# Shaping a minibinder against an archaeal DUF488 protein

A histidine stands out from a helix of the target, a DUF488 domain-containing protein from Archaea. Its ring offers both a flat face for packing and nitrogens for hydrogen bonding, and helices 1 and 2 of a 79-residue minibinder gather around it. All structures and binding effects described here are computed predictions, not measurements.

Target sequence: MDEKKEIFTVGFAQKSAEDLIKTLKSNNITKILDIRLSPNSQQAGYAKQDTLEYILRLNDIKYEHNALLAPTKGILEHYRKEGDWEKYEKNFNLLLEHRKSNLKINLDDKENGRICLLCTEPEHSKCHRKLVAEYLAKQLKNVTIIHI

Starting binder: NELARLFRLSIEFLETSLENPNEIGDGAFEVFLEANAFLQGKAGEVTTKEQKQLMKKFKRLSKKFKKAYKKAKKKRAAQ

Predicted structure:
């Protein structure tokens, strides 16, 4: 009997720390996988990596940062300048394919529990978290993506 | 075959980029560098006729892509 797996995604923009934690707890999230390129720089308040990790720990949510799941600086800068999501998507998906052997994500590890990918954007539709979730779902059977 | 699939994906990326060579930016070049390093590291695993043909095509397109990138970058620097 195959066990169903879920991958959650969330963005912290336009959410207070209280709202973020409530959302994570209501979905029984046990681990945040932070897929931002630079989670300490350019961040303020609770979203700064050290602060976020502490707040999550107080709420029994594990924290990990994986920069291999983030786009490169060049990909980000090009998108900010040109707004071409299709080019961003193509470049980032190819980047993930060539990084595959170095991506050590184990969704079946019971220690990871219910894992949620975290990035900045309020919506998933034009965010790399959607692409990462889709990539991971293709690697495994019976995986459902839930954008929260 | 996974190696052949990765060659085909990288070839498609290069072909698409070369449709608008003046728009090849640093992001596209970074993707190419990672793809090229990966695929060159797999050269010893290229054994089938299809894989050899794909590798030859990838190398040819890589040369065109690098030239186009250099030209696009030089043009941007002159502005």

The histidine is the target's His98. Each round makes one or more swaps in the baseline, the best binder so far. Swapped residues always belong to the binder, and their contact partners to the target.

## Round 1: Ala28Phe/Phe32Tyr/Ala35Val

On helix 2, Ala28 grazes the target's Asn91, Phe32 has no lasting partner, and Ala35 rests against His98. Judged against the baseline, these swaps confer diminished predicted binding. No reliable bound arrangement emerges, and they are dropped. Added bulk at 28 or 35 may hold the helix off the target.

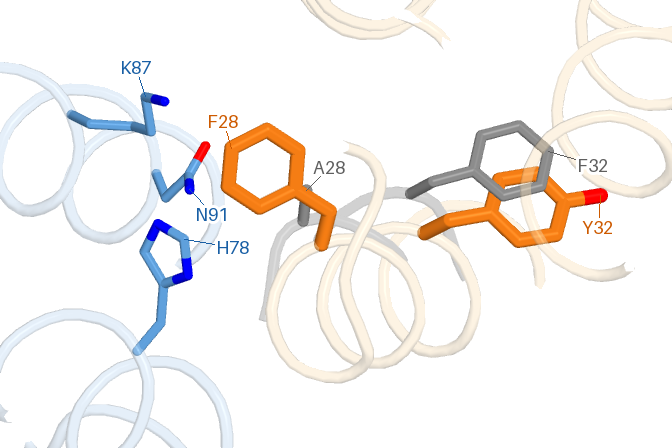
Ala28Phe and Phe32Tyr, with old side chains in gray, new ones in orange, and target His78, Lys87 and Asn91 in blue. In every panel, a dashed line is a polar contact in that particular model; only those that persist from model to model count as bonds in the text.

## Round 2: Val31Phe

Val31, on helix 2, nestles among the target's Ile75, Asn91 and Leu94. For Val31Phe, the model expects binding to fall. The variant cannot be placed with confidence, probably because the ring overfills a space suited to valine. Val31 stays.

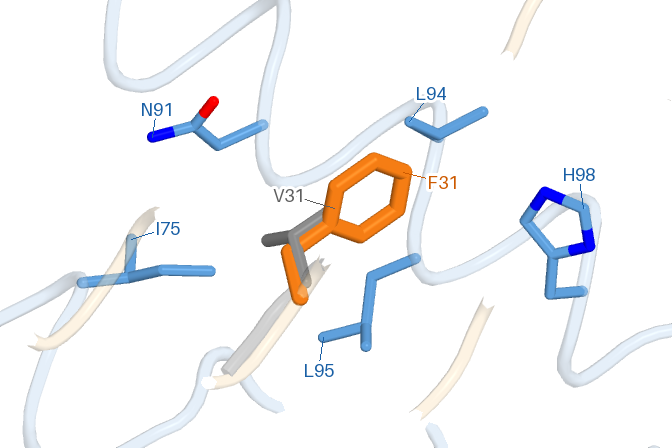
Val31Phe laid onto the baseline pose, with target Ile75, Asn91, Leu94, Leu95 and His98.

## Round 3: Phe13Trp

Phe13, on helix 1, lies against the target's Leu94. Grafting Phe13Trp onto the baseline greatly improves its predicted grip.

Tryptophan keeps the Leu94 contact, reaches Lys90 and forms a hydrogen bond with Asn91. The binder's loop residue Glu23 also gains a salt bridge to the target's Lys87. The indole probably helps by combining a broader surface with an NH donor that phenylalanine lacks. Trp13 joins the baseline.

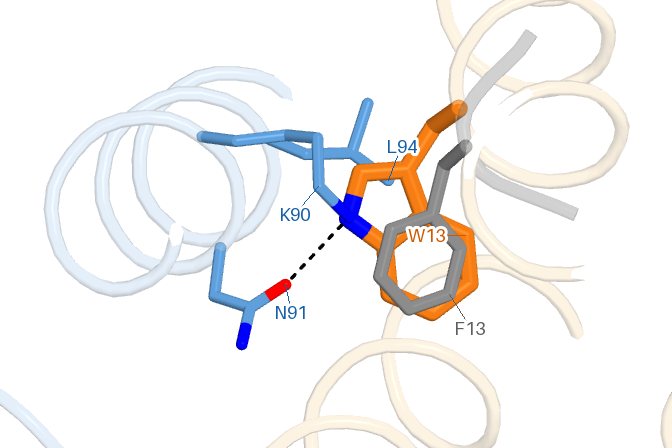
Phe13Trp beside target Lys90, Asn91 and Leu94.

## Round 4: Leu6Tyr/Glu23Trp/Ala28Ser

Leu6, on helix 1, leans on the target's Glu97 and His98, while Glu23 pairs with Lys87 and Ala28 brushes Asn91. Once these swaps are made, the binder is predicted to grip far more loosely than the baseline. It has no dependable docking position, and the set is discarded. Tryptophan cannot keep the salt bridge, and tyrosine may fit poorly in leucine's place.

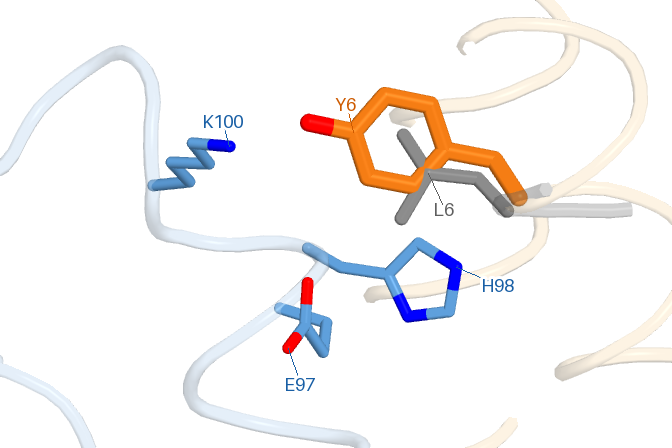
Leu6Tyr near target Glu97, His98 and Lys100.

## Round 5: Arg5Met/Glu30Arg/Glu34Ile

Arg5, on helix 1, forms a salt bridge with the target's Glu97. On helix 2, Glu30 hydrogen-bonds to Thr72 and the Gly74 backbone, while Glu34 touches Leu95 and pairs with Arg99. In the prediction, these swaps make the design bind far worse. The complex becomes uncertain, plausibly because salt bridges disappear and arginine cannot replace glutamate as a hydrogen-bond acceptor. The baseline stands.

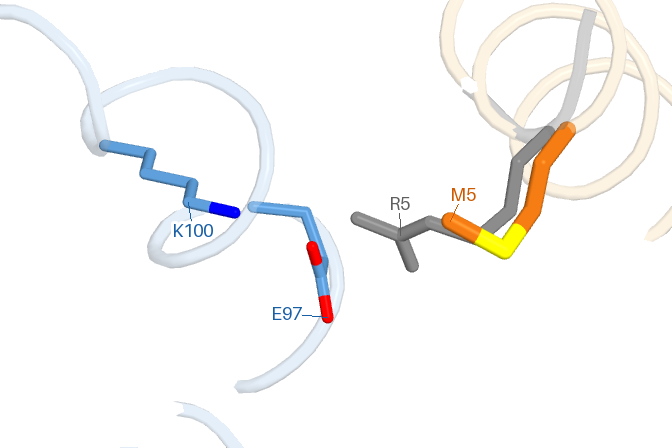
Arg5Met overlaid on the baseline pose, with target Glu97 and Lys100.

## Round 6: Arg5Asn/Ser17Asp/Ala28Gln

In the baseline, Ser17 of helix 1 hydrogen-bonds to the target's Lys90, Arg5 pairs with Glu97, and Ala28 skims Asn91. A check of predicted affinity shows this trio sharply down. No trustworthy pose remains, and it is set aside. Aspartate could in principle attract Lys90, but losing arginine's charge or crowding position 28 may outweigh that.

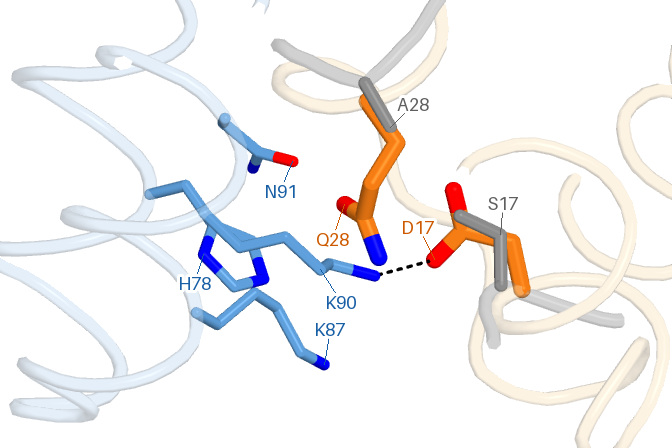
Ala28Gln and Ser17Asp with target His78, Lys87, Lys90 and Asn91.

## Round 7: Arg5Asn/Leu9Asn/Ser10Tyr

Along helix 1, Arg5 and Leu9 meet the target's Glu97, and Ser10 hydrogen-bonds to His98. Relative to the baseline, the swaps confer greatly diminished predicted binding. The model settles on no clear complex, so none is kept. The asparagines give up charge and nonpolar surface, while tyrosine may be too large beside the histidine.

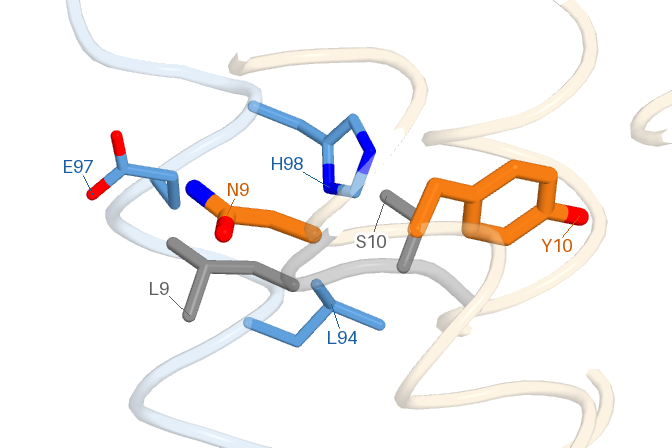
Leu9Asn and Ser10Tyr near target Leu94, Glu97 and His98.

## Round 8: Glu19Lys

Glu19 sits on helix 1 without a persistent target contact. For Glu19Lys, the model expects binding to hold about level. Lysine finds no partner either, which probably explains why reversing the charge matters so little. The baseline retains Glu19.

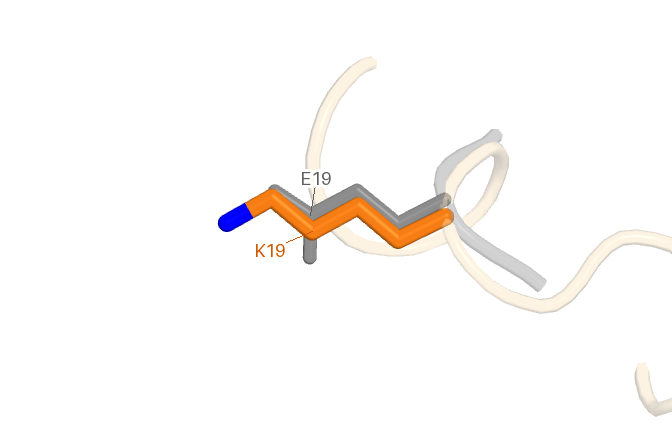
Glu19Lys, with no target residue near enough to be drawn.

## Round 9: Ser10Asn

Ser10 offers its hydroxyl to the target's His98. Grafting Ser10Asn onto the baseline greatly loosens its predicted grip.

Asparagine still hydrogen-bonds to His98, and the binder's Leu9 gains contact with the target's Leu94. However, binder Leu6 loses its packing against Glu97 and His98, as does binder Glu30 against Thr72. The longer amide seems to preserve its own bond at the expense of the surrounding fit, and it is not kept.

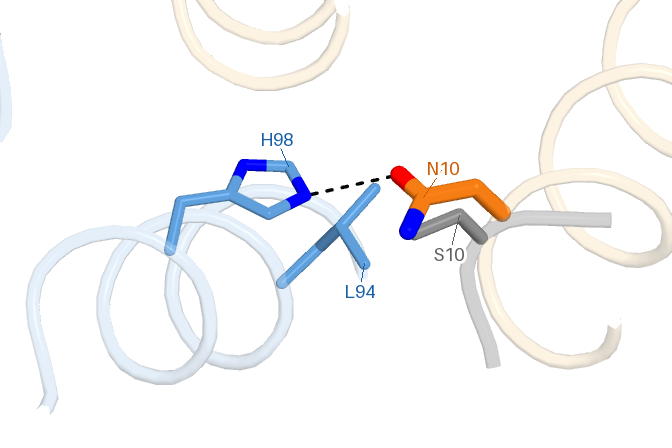
Ser10Asn beside target Leu94 and His98.

## Round 10: Glu2Asp/Leu6Asn/Glu30Phe

Glu2, on helix 1, pairs with the target's Lys100 but lies near the like-charged Glu97. Leu6 covers Glu97 and His98, and Glu30 bonds to Thr72 and Gly74. With these swaps made, the binder is expected to hold the target far more loosely. Its placement is unresolved, perhaps because leucine's packing and Glu30's hydrogen bonds are removed together. The baseline is unchanged.

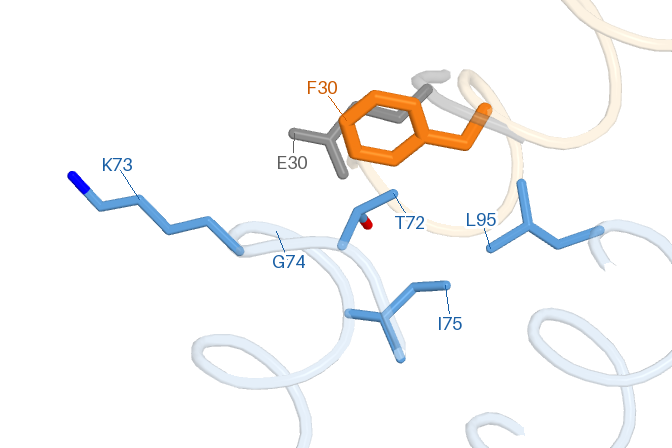
Glu30Phe laid onto the baseline pose, with target Thr72, Lys73, Gly74, Ile75 and Leu95.

## Round 11: Ser10Ala

This swap replaces Ser10, a hydrogen-bond partner of the target's His98, with a small residue that favors helices. Ser10Ala makes the modelled binding far worse. Alanine only brushes Leu94 and His98, and the binder's Leu6 again loses contact with the histidine. The hydroxyl therefore appears to help seat helix 1, and the swap is dropped.

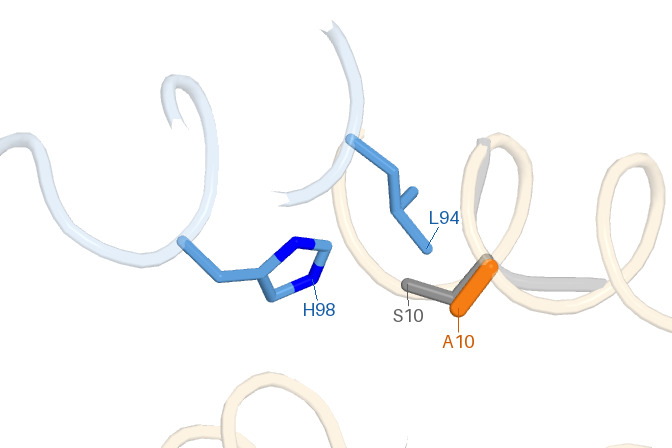
Ser10Ala beside target Leu94 and His98.

## Round 12: Gly27Tyr/Glu30Asp/Ala35Ser

On helix 2, Gly27 lightly meets the target's Gly74, Ile75 and Asn91, Glu30 bonds to Thr72 and Gly74, and Ala35 adjoins His98. Predicted affinity for this set registers a steep drop. No convincing complex results, and the baseline stays. Tyrosine may lack room where glycine sat, and aspartate may fall short of glutamate's partners.

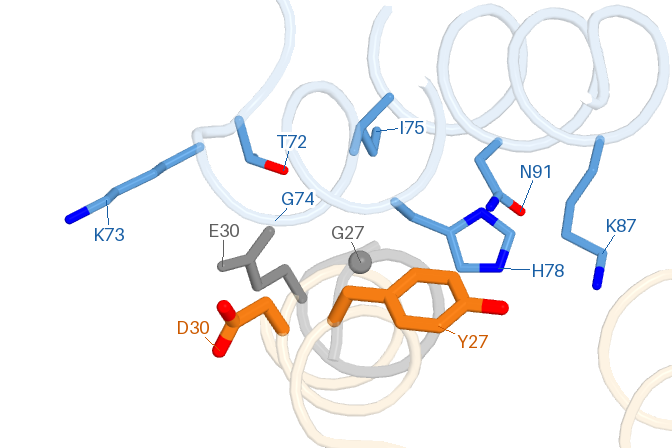
Gly27Tyr and Glu30Asp with target Thr72, Lys73, Gly74, Ile75, His78, Lys87 and Asn91.

## Round 13: Ser10Gln/Glu34Lys/Ala35Asp

Ser10 and Ala35 meet the target's His98, while Glu34 engages Leu95 and Arg99. Compared with the baseline, these swaps confer much weaker predicted binding. The bound geometry is uncertain, and they are discarded. Lysine may repel Arg99, aspartate may bury a charge, and glutamine may be too long for position 10.

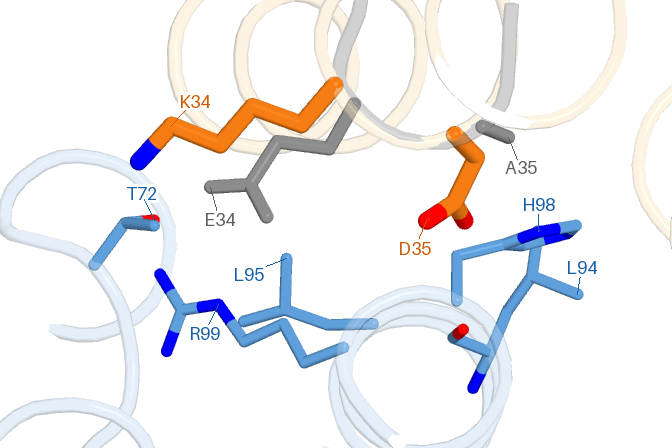
Glu34Lys and Ala35Asp overlaid on the baseline pose, with target Thr72, Leu94, Leu95, His98 and Arg99.

## Round 14: Arg5Lys/Ser17Leu/Val31Ile

Arg5 pairs with the target's Glu97, Ser17 bonds to Lys90, and Val31 sits among Ile75, Asn91, Leu94 and Leu95. For this combination, the model expects binding to fall steeply. It yields no reliable contacts to explain why. Leucine lacks serine's hydroxyl and isoleucine might crowd its neighbors, but neither effect is isolated. Nothing carries forward.

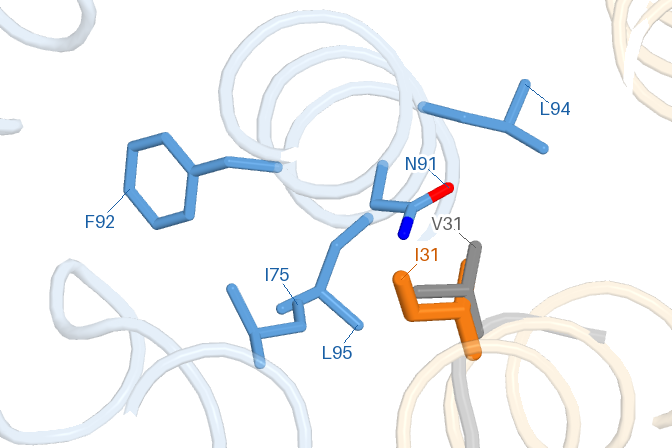
Val31Ile laid onto the baseline pose, with target Ile75, Asn91, Phe92, Leu94 and Leu95.

## Round 15: Glu30Asn/Glu34Lys/Leu39Glu

Along helix 2, Glu30 bonds to the target's Thr72 and Gly74, Glu34 meets Leu95 and Arg99, and Leu39 presses on His98. Adding these swaps to the baseline greatly slackens its predicted grip. The binder finds no secure position, and the set is dropped. Repulsion from Arg99 and lost nonpolar cover for His98 are plausible causes.

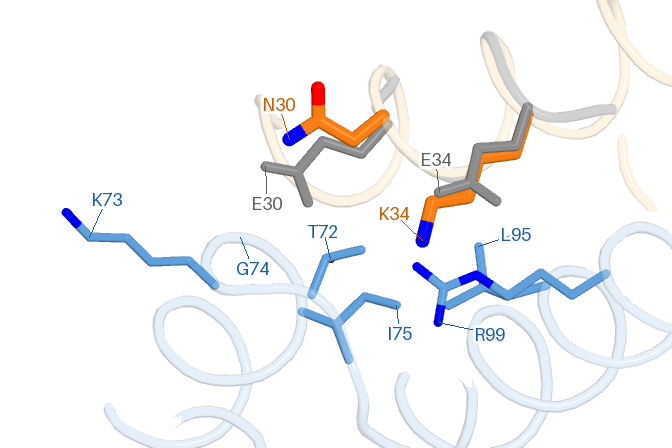
Glu34Lys and Glu30Asn overlaid on the baseline pose, with target Thr72, Lys73, Gly74, Ile75, Leu95 and Arg99.

## Round 16: Phe7Ile/Ser10Thr/Phe38Asn

On helix 1, Phe7 has no regular target partner and Ser10 bonds to His98. Phe38, on helix 2, lies against the same histidine. Once these swaps are made, the binder is predicted to grip more tightly than the baseline.

Ile7 remains without a partner, and Thr10 keeps the hydrogen bond. Asn38 still rests against His98 and adds hydrogen bonds to its side chain and backbone. These may supply the gain while threonine preserves a short-reaching hydroxyl, but no swap can be credited alone. All three enter the baseline.

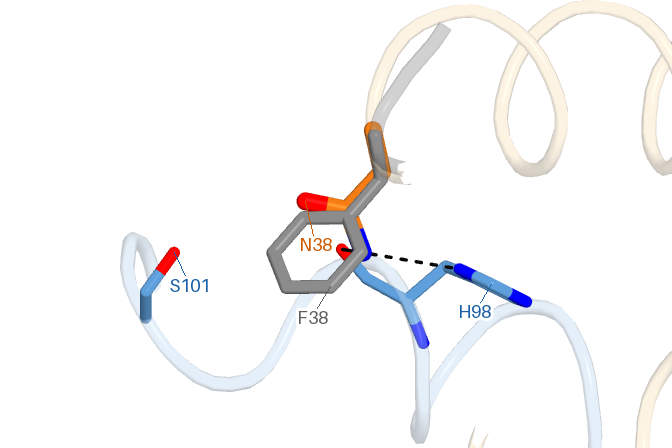
Phe38Asn near target His98 and Ser101.

## The resulting design: Phe7Ile/Ser10Thr/Phe13Trp/Phe38Asn

The best design overall combines the swaps of rounds 3 and 16. It has a confidently modelled interface and is predicted to bind far better than the starting binder.

Final binder: NELARLIRLTIEWLETSLENPNEIGDGAFEVFLEANANLQGKAGEVTTKEQKQLMKKFKRLSKKFKKAYKKAKKKRAAQ

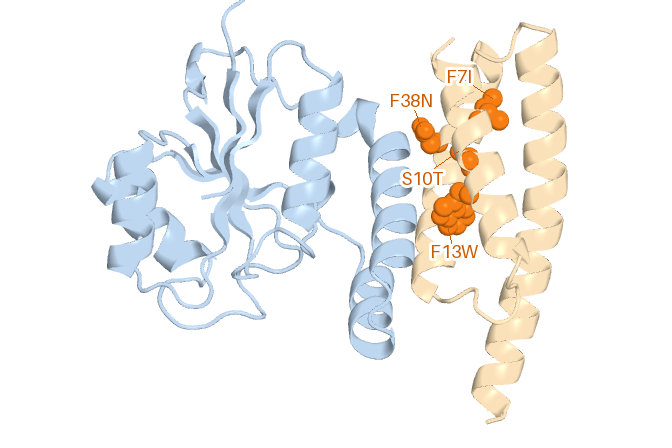
The whole final complex, with the target in pale blue, the binder in pale orange, and side chains that differ from the start as orange spheres.

## What this target wants from a binder

The predictions favor surrounding the target's His98 with a small hydroxyl side chain at binder position 10 and nonpolar support from Leu6, Ala35 and Leu39. Asn38 suits this arrangement too, though it is tested only alongside other swaps. The clearest gain comes from tryptophan at 13, which covers the target's Leu94 and bonds to Asn91. Nearby, position 31 favors compact valine.

The favored designs also retain salt bridges from binder Glu2, Arg5, Glu23 and Glu34 to target Lys100, Glu97, Lys87 and Arg99, respectively, along with Glu30's hydrogen bonds to Thr72 and Gly74. Their individual worth is uncertain because they change only in groups.

The predictions argue against phenylalanine at 31 and against alanine or asparagine at 10. More tentatively, they disfavor bulk at 27, 28 and 35, and positive charge at 30 or 34.